# A helical minibinder for CyaY, replacement by replacement

The starting design was an 83-residue minibinder, modelled with two of its helices lying against the beta sheet of its target, the iron-sulfur cluster assembly protein CyaY from Thioalkalivibrio.

Target sequence: MSQPSFAVFAEQTLDEIYNRLSDQDGLDDLDIDLIDGVLTLEFEDGAQMILNRQEAAQQIWLSSPEGPAHFGYNEDEDAWLDDRNGDDLHETVARVIGQKLGVRVEL

Starting design: SRRRRERFLEILDRYAENADDAFETLLDIFDGDQEEALEAFRENMRLLLSREEREILDELFEDPDFQDFLADYLRELRRRRRQ

Co-folded model of the target and the binder:
């Protein structure tokens, strides 16, 4: 059995996040696009979150109102973790959206 | 052109934290290879930019001297932000 490549695994992760956000109630004011492997979220005030894979780093990179964050996959934790503070990718995305919209977001 | 360079620097100031962070990280990944780091930096910045801004970036990167200028600018930006 082969393991998925970084590119495939990162794309699957972004697809999952996109689908989960698209399925959640209360996010009607959030414009969500997944195009060419780049997940873009736009809030009503024009603020954005952008997630993309970064092949050179083998990471998923986030640009958000909180600033940049770089998530590497940790096999022991089975999670994408911020390489500077250890925060989980899903928890980070959920927190930023939740703080911005005033709702609870679960990923 | 000088006008487009100035306009791009204004764009870069808007994304200063991301730009500084991305360039430093990419330089480290490429073991200080400035050319490879700047090419990856260009691709990263394109994700943040509008279509018009991407055209400015692409035009500037055709100038071989621009890459050296940009690297110097980003190093200076990092020094200022560490204040």
């Amino acid at each position: 059995m082969s393991q998925p490549s970084f590119a495939v695994f990162a794309e699957q992760t972004l697809d999952e996040i996109y689908n989960r956000l698209s399925d959640q109630d209360g996010l009607d004011d959030l414009d969500i696009d997944l195009i060419d492997g780049v997940l873009t979220l736009e809030f009503e005030d024009g603020a954005q979150m952008i997630l993309n894979r970064q092949e050179a780093a083998q990471q998923i990179w986030l640009s958000s109102p909180e600033g940049p964050a770089h998530f590497g996959y940790n096999e022991d934790e089975d999670a994408w973790l911020d390489d500077r503070n250890g925060d989980d990718l899903h928890e980070t995305v959920a927190r930023v959206i939740g703080q911005k919209l005033g709702v609870r977001v679960e990923l | 052109s000088r006008r487009r360079r100035e306009r791009f620097l204004e764009i870069l100031d808007r994304y200063a934290e991301n730009a500084d962070d991305a360039f430093e990280t990419l330089l480290d990944i490429f073991d200080g290879d400035q050319e490879e780091a700047l090419e990856a930096f260009r691709e990263n910045m394109r994700l943040l930019l509008s279509r018009e801004e991407r055209e400015i970036l692409d035009e500037l990167f055709e100038d071989p001297d621009f890459q050296d200028f940009l690297a110097d600018y980003l190093r200076e930006l990092r020094r200022r932000r560490r204040q």

The binder's first helix supplied most of the interface. Its A22, T25 and L26 gathered around the target's W61, while I29 and F30 rested against a neighboring target helix. Binder residues N18 and D21 provided polar links, and E17 touched the target's P68. From the second helix, N44 met the target's W61 and L47 its N52.

Every structure and binding outcome here came from prediction rather than measurement.

## Trial 1: N44Y

Tyrosine replaced the binder's N44, which lay against the target's W61. The predicted effect on binding was highly favorable, and this design became the current lead.

Y44 kept that contact and also reached the target's N52. A longer side chain with a polar tip probably spanned the two residues better than asparagine could.

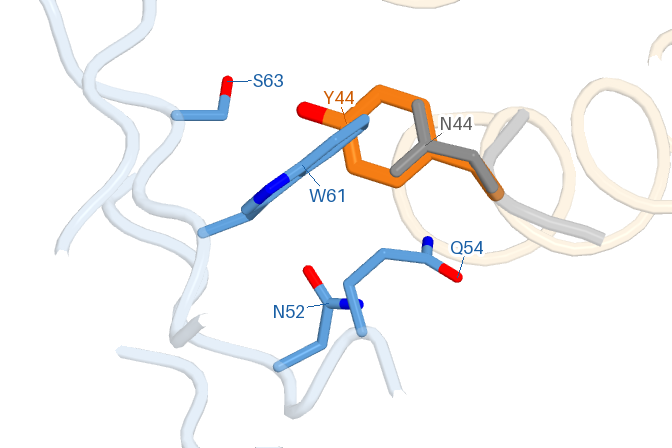
N44Y beside target residues N52, Q54, W61 and S63, with the old side chain in gray, the new one in orange and the target's residues in blue. Dashes in these pictures mark polar contacts in a single prediction; a bond that most other predictions lack is treated as absent in the text.

## Trial 2: R4L and Y44N

The binder's R4, which had no lasting target contact, became leucine, while Y44, touching the target's N52 and W61, reverted to asparagine. With both replacements, predicted engagement was severely impaired.

L4 formed no stable contact either, N44 touched only W61, and the binder's L48 lost a contact with the target's I50. The reversion was the likelier cause, since it undid the previous gain.

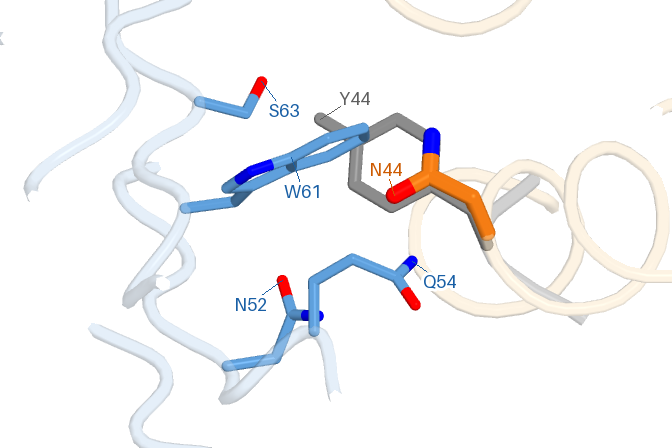
Y44N with target residues N52, Q54, W61 and S63.

## Trial 3: I29W

Tryptophan replaced the binder's I29, which nestled against A56 and A57 on a target helix. The change undermined the modelled interaction, so I29 stayed.

W29 touched A57 alone. Its broad, rigid ring may have been unable to settle against both small alanines.

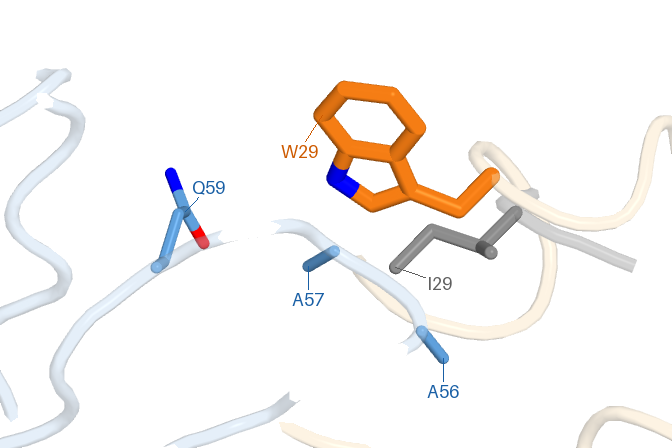
I29W with target residues A56, A57 and Q59.

## Trial 4: E17D

The binder's E17, resting on the target's P68, was shortened to aspartate. Predicted binding remained comparable, and the current lead kept E17.

D17 preserved the charge but only grazed the proline, suggesting that this contact contributed little.

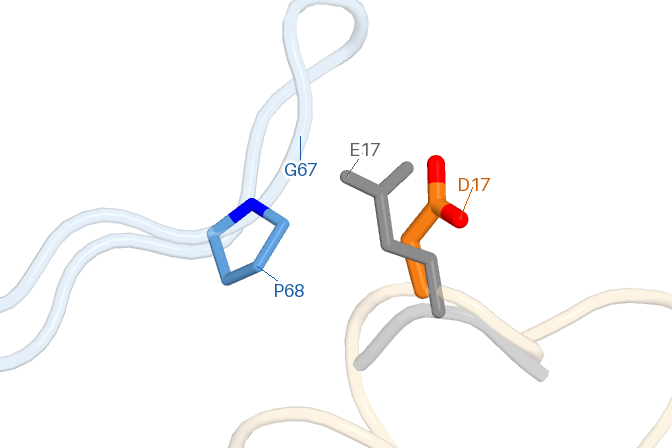
E17D with target residues G67 and P68.

## Trial 5: L26S

Serine replaced the binder's L26, one of the first-helix residues against the target's W61. The computed effect was strongly unfavorable for binding.

S26 made no consistent target contact. Three other binder residues also lost target partners: A22 lost W61, Y44 lost N52, and L48 lost I50. Leucine's nonpolar bulk apparently helped seat both helices.

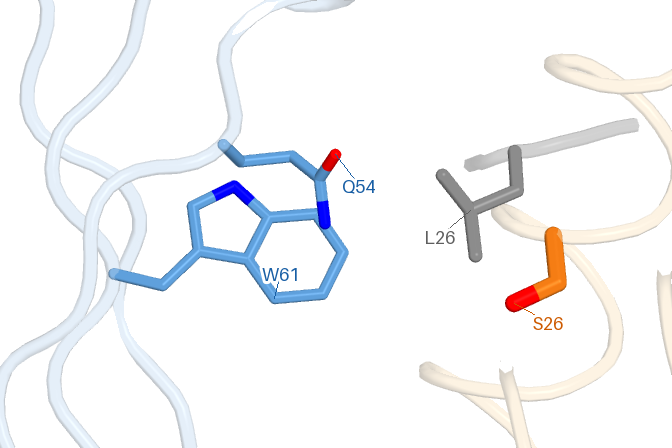
L26S with target residues Q54 and W61.

## Trial 6: D21S and A22V

The binder's D21 became serine and its neighbor A22 became valine. D21 had touched the target's P68, hydrogen-bonded to H70 and formed a salt bridge with R84, while A22 had touched W61. Once the binder took on this pair, its expected engagement was greatly weakened.

The variant could not be placed reliably on the target. Losing the charge or crowding W61 with a branched side chain could each explain that, but neither replacement was tried alone.

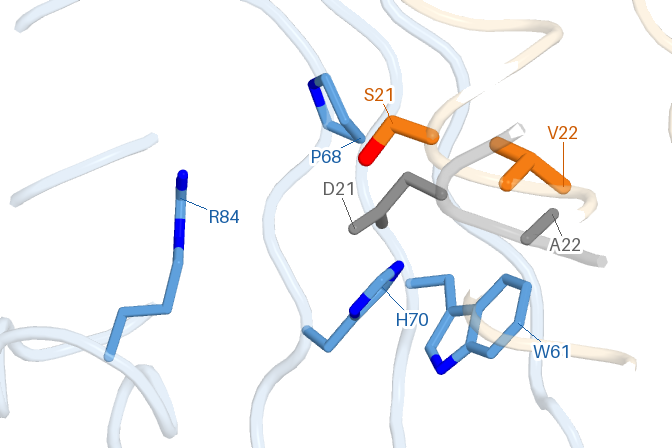
D21S and A22V with target residues W61, P68, H70 and R84.

## Trial 7: L48I

In the binder's second helix, L48, which leaned on the target's I50, became isoleucine. This replacement weakened the predicted interaction.

I48 still touched I50, so the contacts did not explain the decline. Isoleucine branches closer to the backbone and may have suited the helix less well.

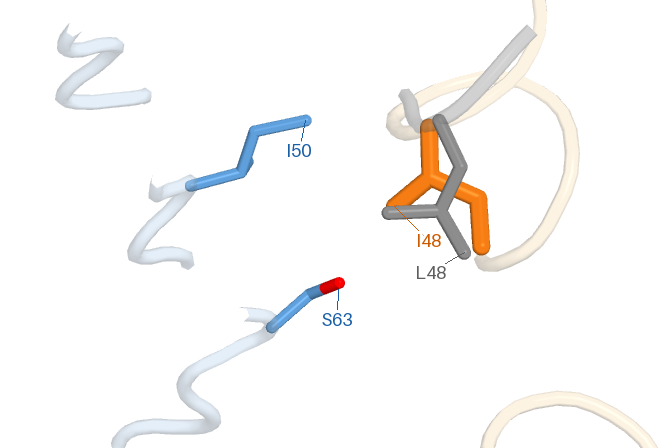
L48I with target residues I50 and S63.

## Trial 8: Y44W

The binder's Y44, spanning the target's N52 and W61, was enlarged to tryptophan. Modelled binding deteriorated sharply.

W44 retained W61 but lost N52, while the binder's N18 gained a packing contact with the target's S63. An aromatic ring alone seemed insufficient, perhaps because tyrosine's shape and hydroxyl better suited the polar N52.

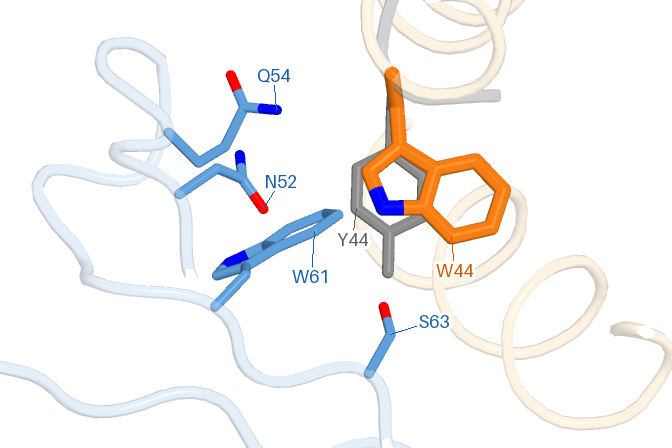
Y44W with target residues N52, Q54, W61 and S63.

## Trial 9: Y44I

Isoleucine next took the place of the binder's Y44 beside the target's N52 and W61. The prediction was very unfavorable for binding.

No dependable bound arrangement emerged. A short, branched hydrocarbon probably lacked both the reach and the polarity for this spot.

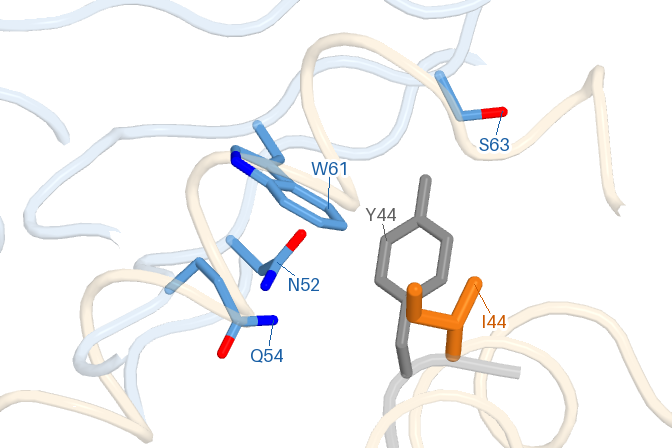
Y44I laid onto the earlier design's pose, with target residues N52, Q54, W61 and S63.

## Trial 10: Y44L

The same binder tyrosine, with its contacts to the target's N52 and W61, was changed to leucine. With this replacement, computed engagement was badly impaired, and the current lead still carried only N44Y.

The binder's placement was again uncertain. Leucine generally favors helices, so the problem seemed to go beyond isoleucine's branching: hydrophobicity alone was probably not enough.

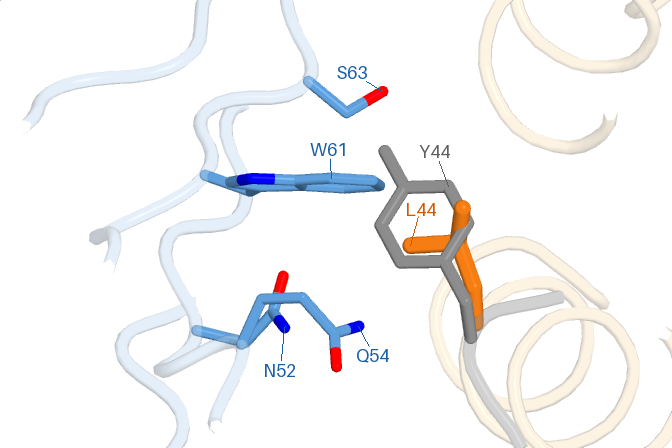
Y44L with target residues N52, Q54, W61 and S63.

## Trial 11: Y44Q and L47F

In the binder's second helix, Y44 became glutamine and L47 became phenylalanine. Y44 had touched the target's N52 and W61, and L47 its V38 and N52. Together, the replacements reinforced the predicted interaction, and both entered the current lead.

Q44 stayed against W61 and hydrogen-bonded to the target's N52 and Q54. F47 kept leucine's partners, and the binder's L26 gained contact with Q54. Glutamine's amide can both donate and accept hydrogen bonds, which plausibly suited this polar patch, while phenylalanine may have covered V38 more fully. The gain could not be assigned to either alone.

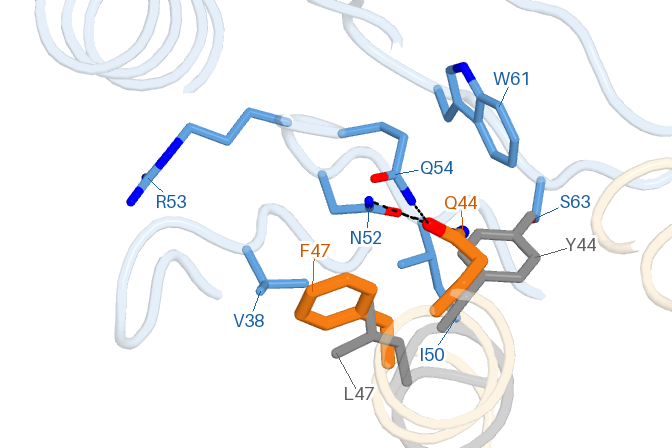
Y44Q and L47F with target residues including V38, N52, Q54 and W61.

## Trial 12: L26K

Lysine replaced the binder's L26, now touching the target's Q54 and W61. Predicted binding fell steeply.

The variant had no well-defined position on the target. Lysine offered length, but burying its charge would be costly. Together with the serine result, this suggested a need for nonpolar bulk.

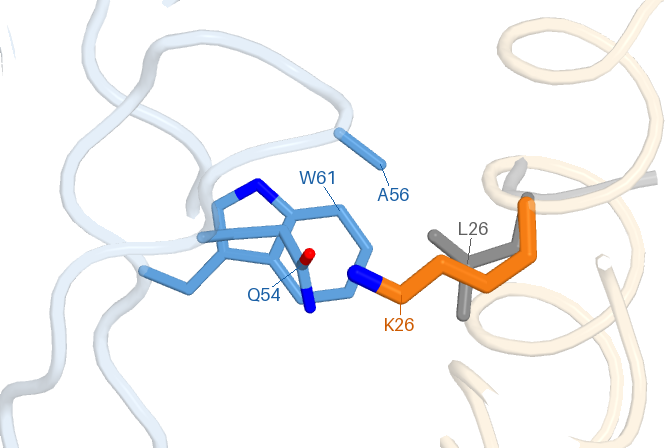
L26K laid onto the earlier design's pose, with target residues Q54, A56 and W61.

## Trial 13: Q44A

The binder's Q44, hydrogen-bonded to the target's N52 and Q54 and lying against W61, was trimmed to alanine. The modelled effect was deeply unfavorable for binding.

The complex could not be predicted with confidence. A methyl group cannot make those hydrogen bonds, and F47 apparently could not compensate for the missing glutamine.

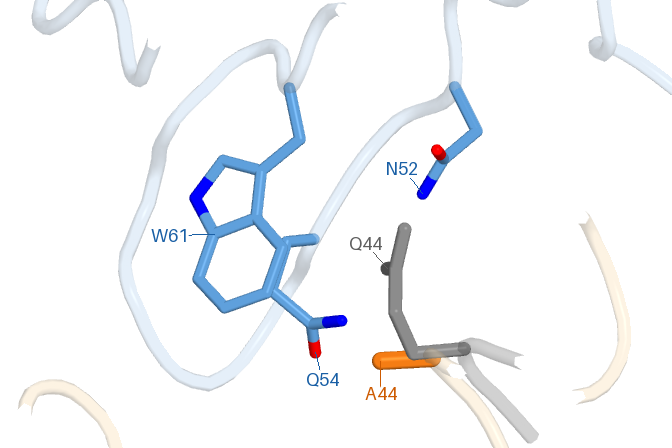
Q44A with target residues N52, Q54 and W61.

## Trial 14: Q44D

Aspartate replaced the binder's Q44 at the junction of the target's N52, Q54 and W61. With this change, expected engagement was heavily impaired, so Q44 stayed.

Again, no reliable placement emerged. Aspartate is shorter, charged and normally unable to donate a side-chain hydrogen bond, so polarity alone seemed insufficient too.

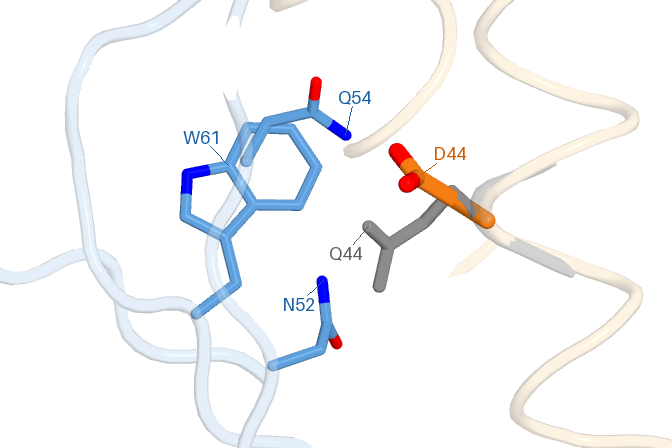
Q44D laid onto the earlier design's pose, with target residues N52, Q54 and W61.

## Trial 15: R54K

In the binder's third helix, R54, which had no persistent target contact, became lysine. The replacement strengthened the computed interaction and joined the current lead.

K54 made no lasting contact either. Elsewhere, the binder's N18 and A22 stopped resting against the target's P68 and W61, respectively. These contacts offered no explanation for the gain.

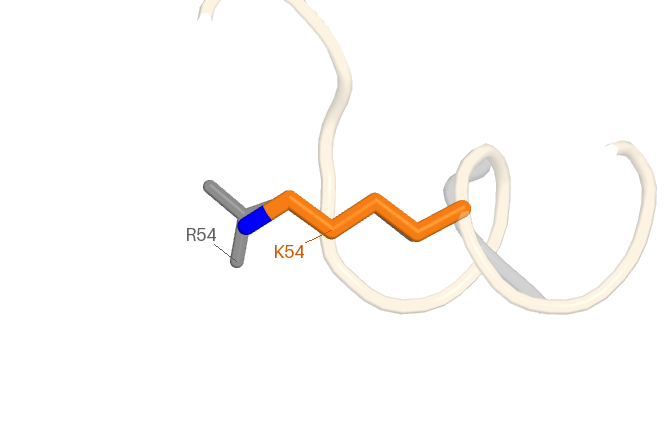
R54K, with no target residue near enough to be drawn.

## Trial 16: N18Y

Tyrosine replaced the binder's N18, which hydrogen-bonded to S63 on a target strand. Predicted binding deteriorated, and N18 was retained.

Y18 lay against S63 without the hydrogen bond. A compact amide was probably a better partner for the serine hydroxyl than a large ring.

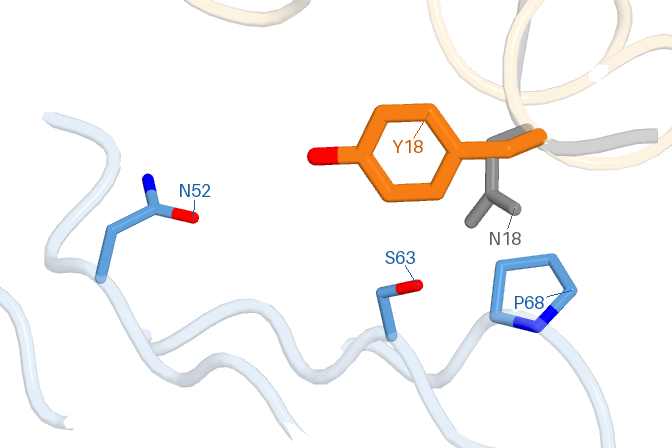
N18Y with target residues N52, S63 and P68.

## The final design and what CyaY wants

The best design carried N44Q, L47F and R54K relative to the start. It was predicted to bind far better than the starting design, with a confidently modelled interface.

Final design: SRRRRERFLEILDRYAENADDAFETLLDIFDGDQEEALEAFREQMRFLLSREEKEILDELFEDPDFQDFLADYLRELRRRRRQ

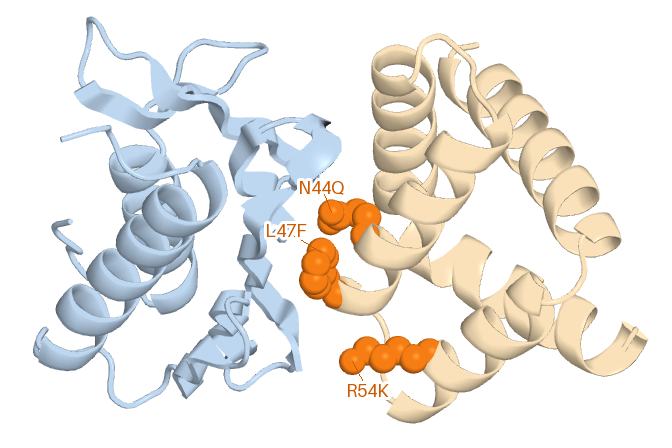
The final complex, with the target in pale blue, the binder in pale orange and the side chains changed by N44Q, L47F and R54K as orange spheres.

The predictions favored a binder that covered the target's W61 while satisfying the polar residues beside it. Binder position 26 did best with nonpolar leucine, rather than a small polar or charged residue. Position 44 appeared to need reach and a neutral polar tip, supplied by tyrosine or, alongside F47, by glutamine. Short side chains, pure hydrocarbons and bulky tryptophan all fared much worse there.

Around that center, the favored design set binder I29 against the target's A56 and A57, F47 against its V38 and N52, and L48 against its I50. It kept the hydrogen bond from binder N18 to target S63, and the acidic binder D21 beside target H70 and R84, although D21 was never changed alone. Binder position 17 tolerated a shorter acid, and lysine was preferred at 54 for unclear reasons. The predictions argued against large rings at 18 and 29, and against trading leucine for isoleucine at 48.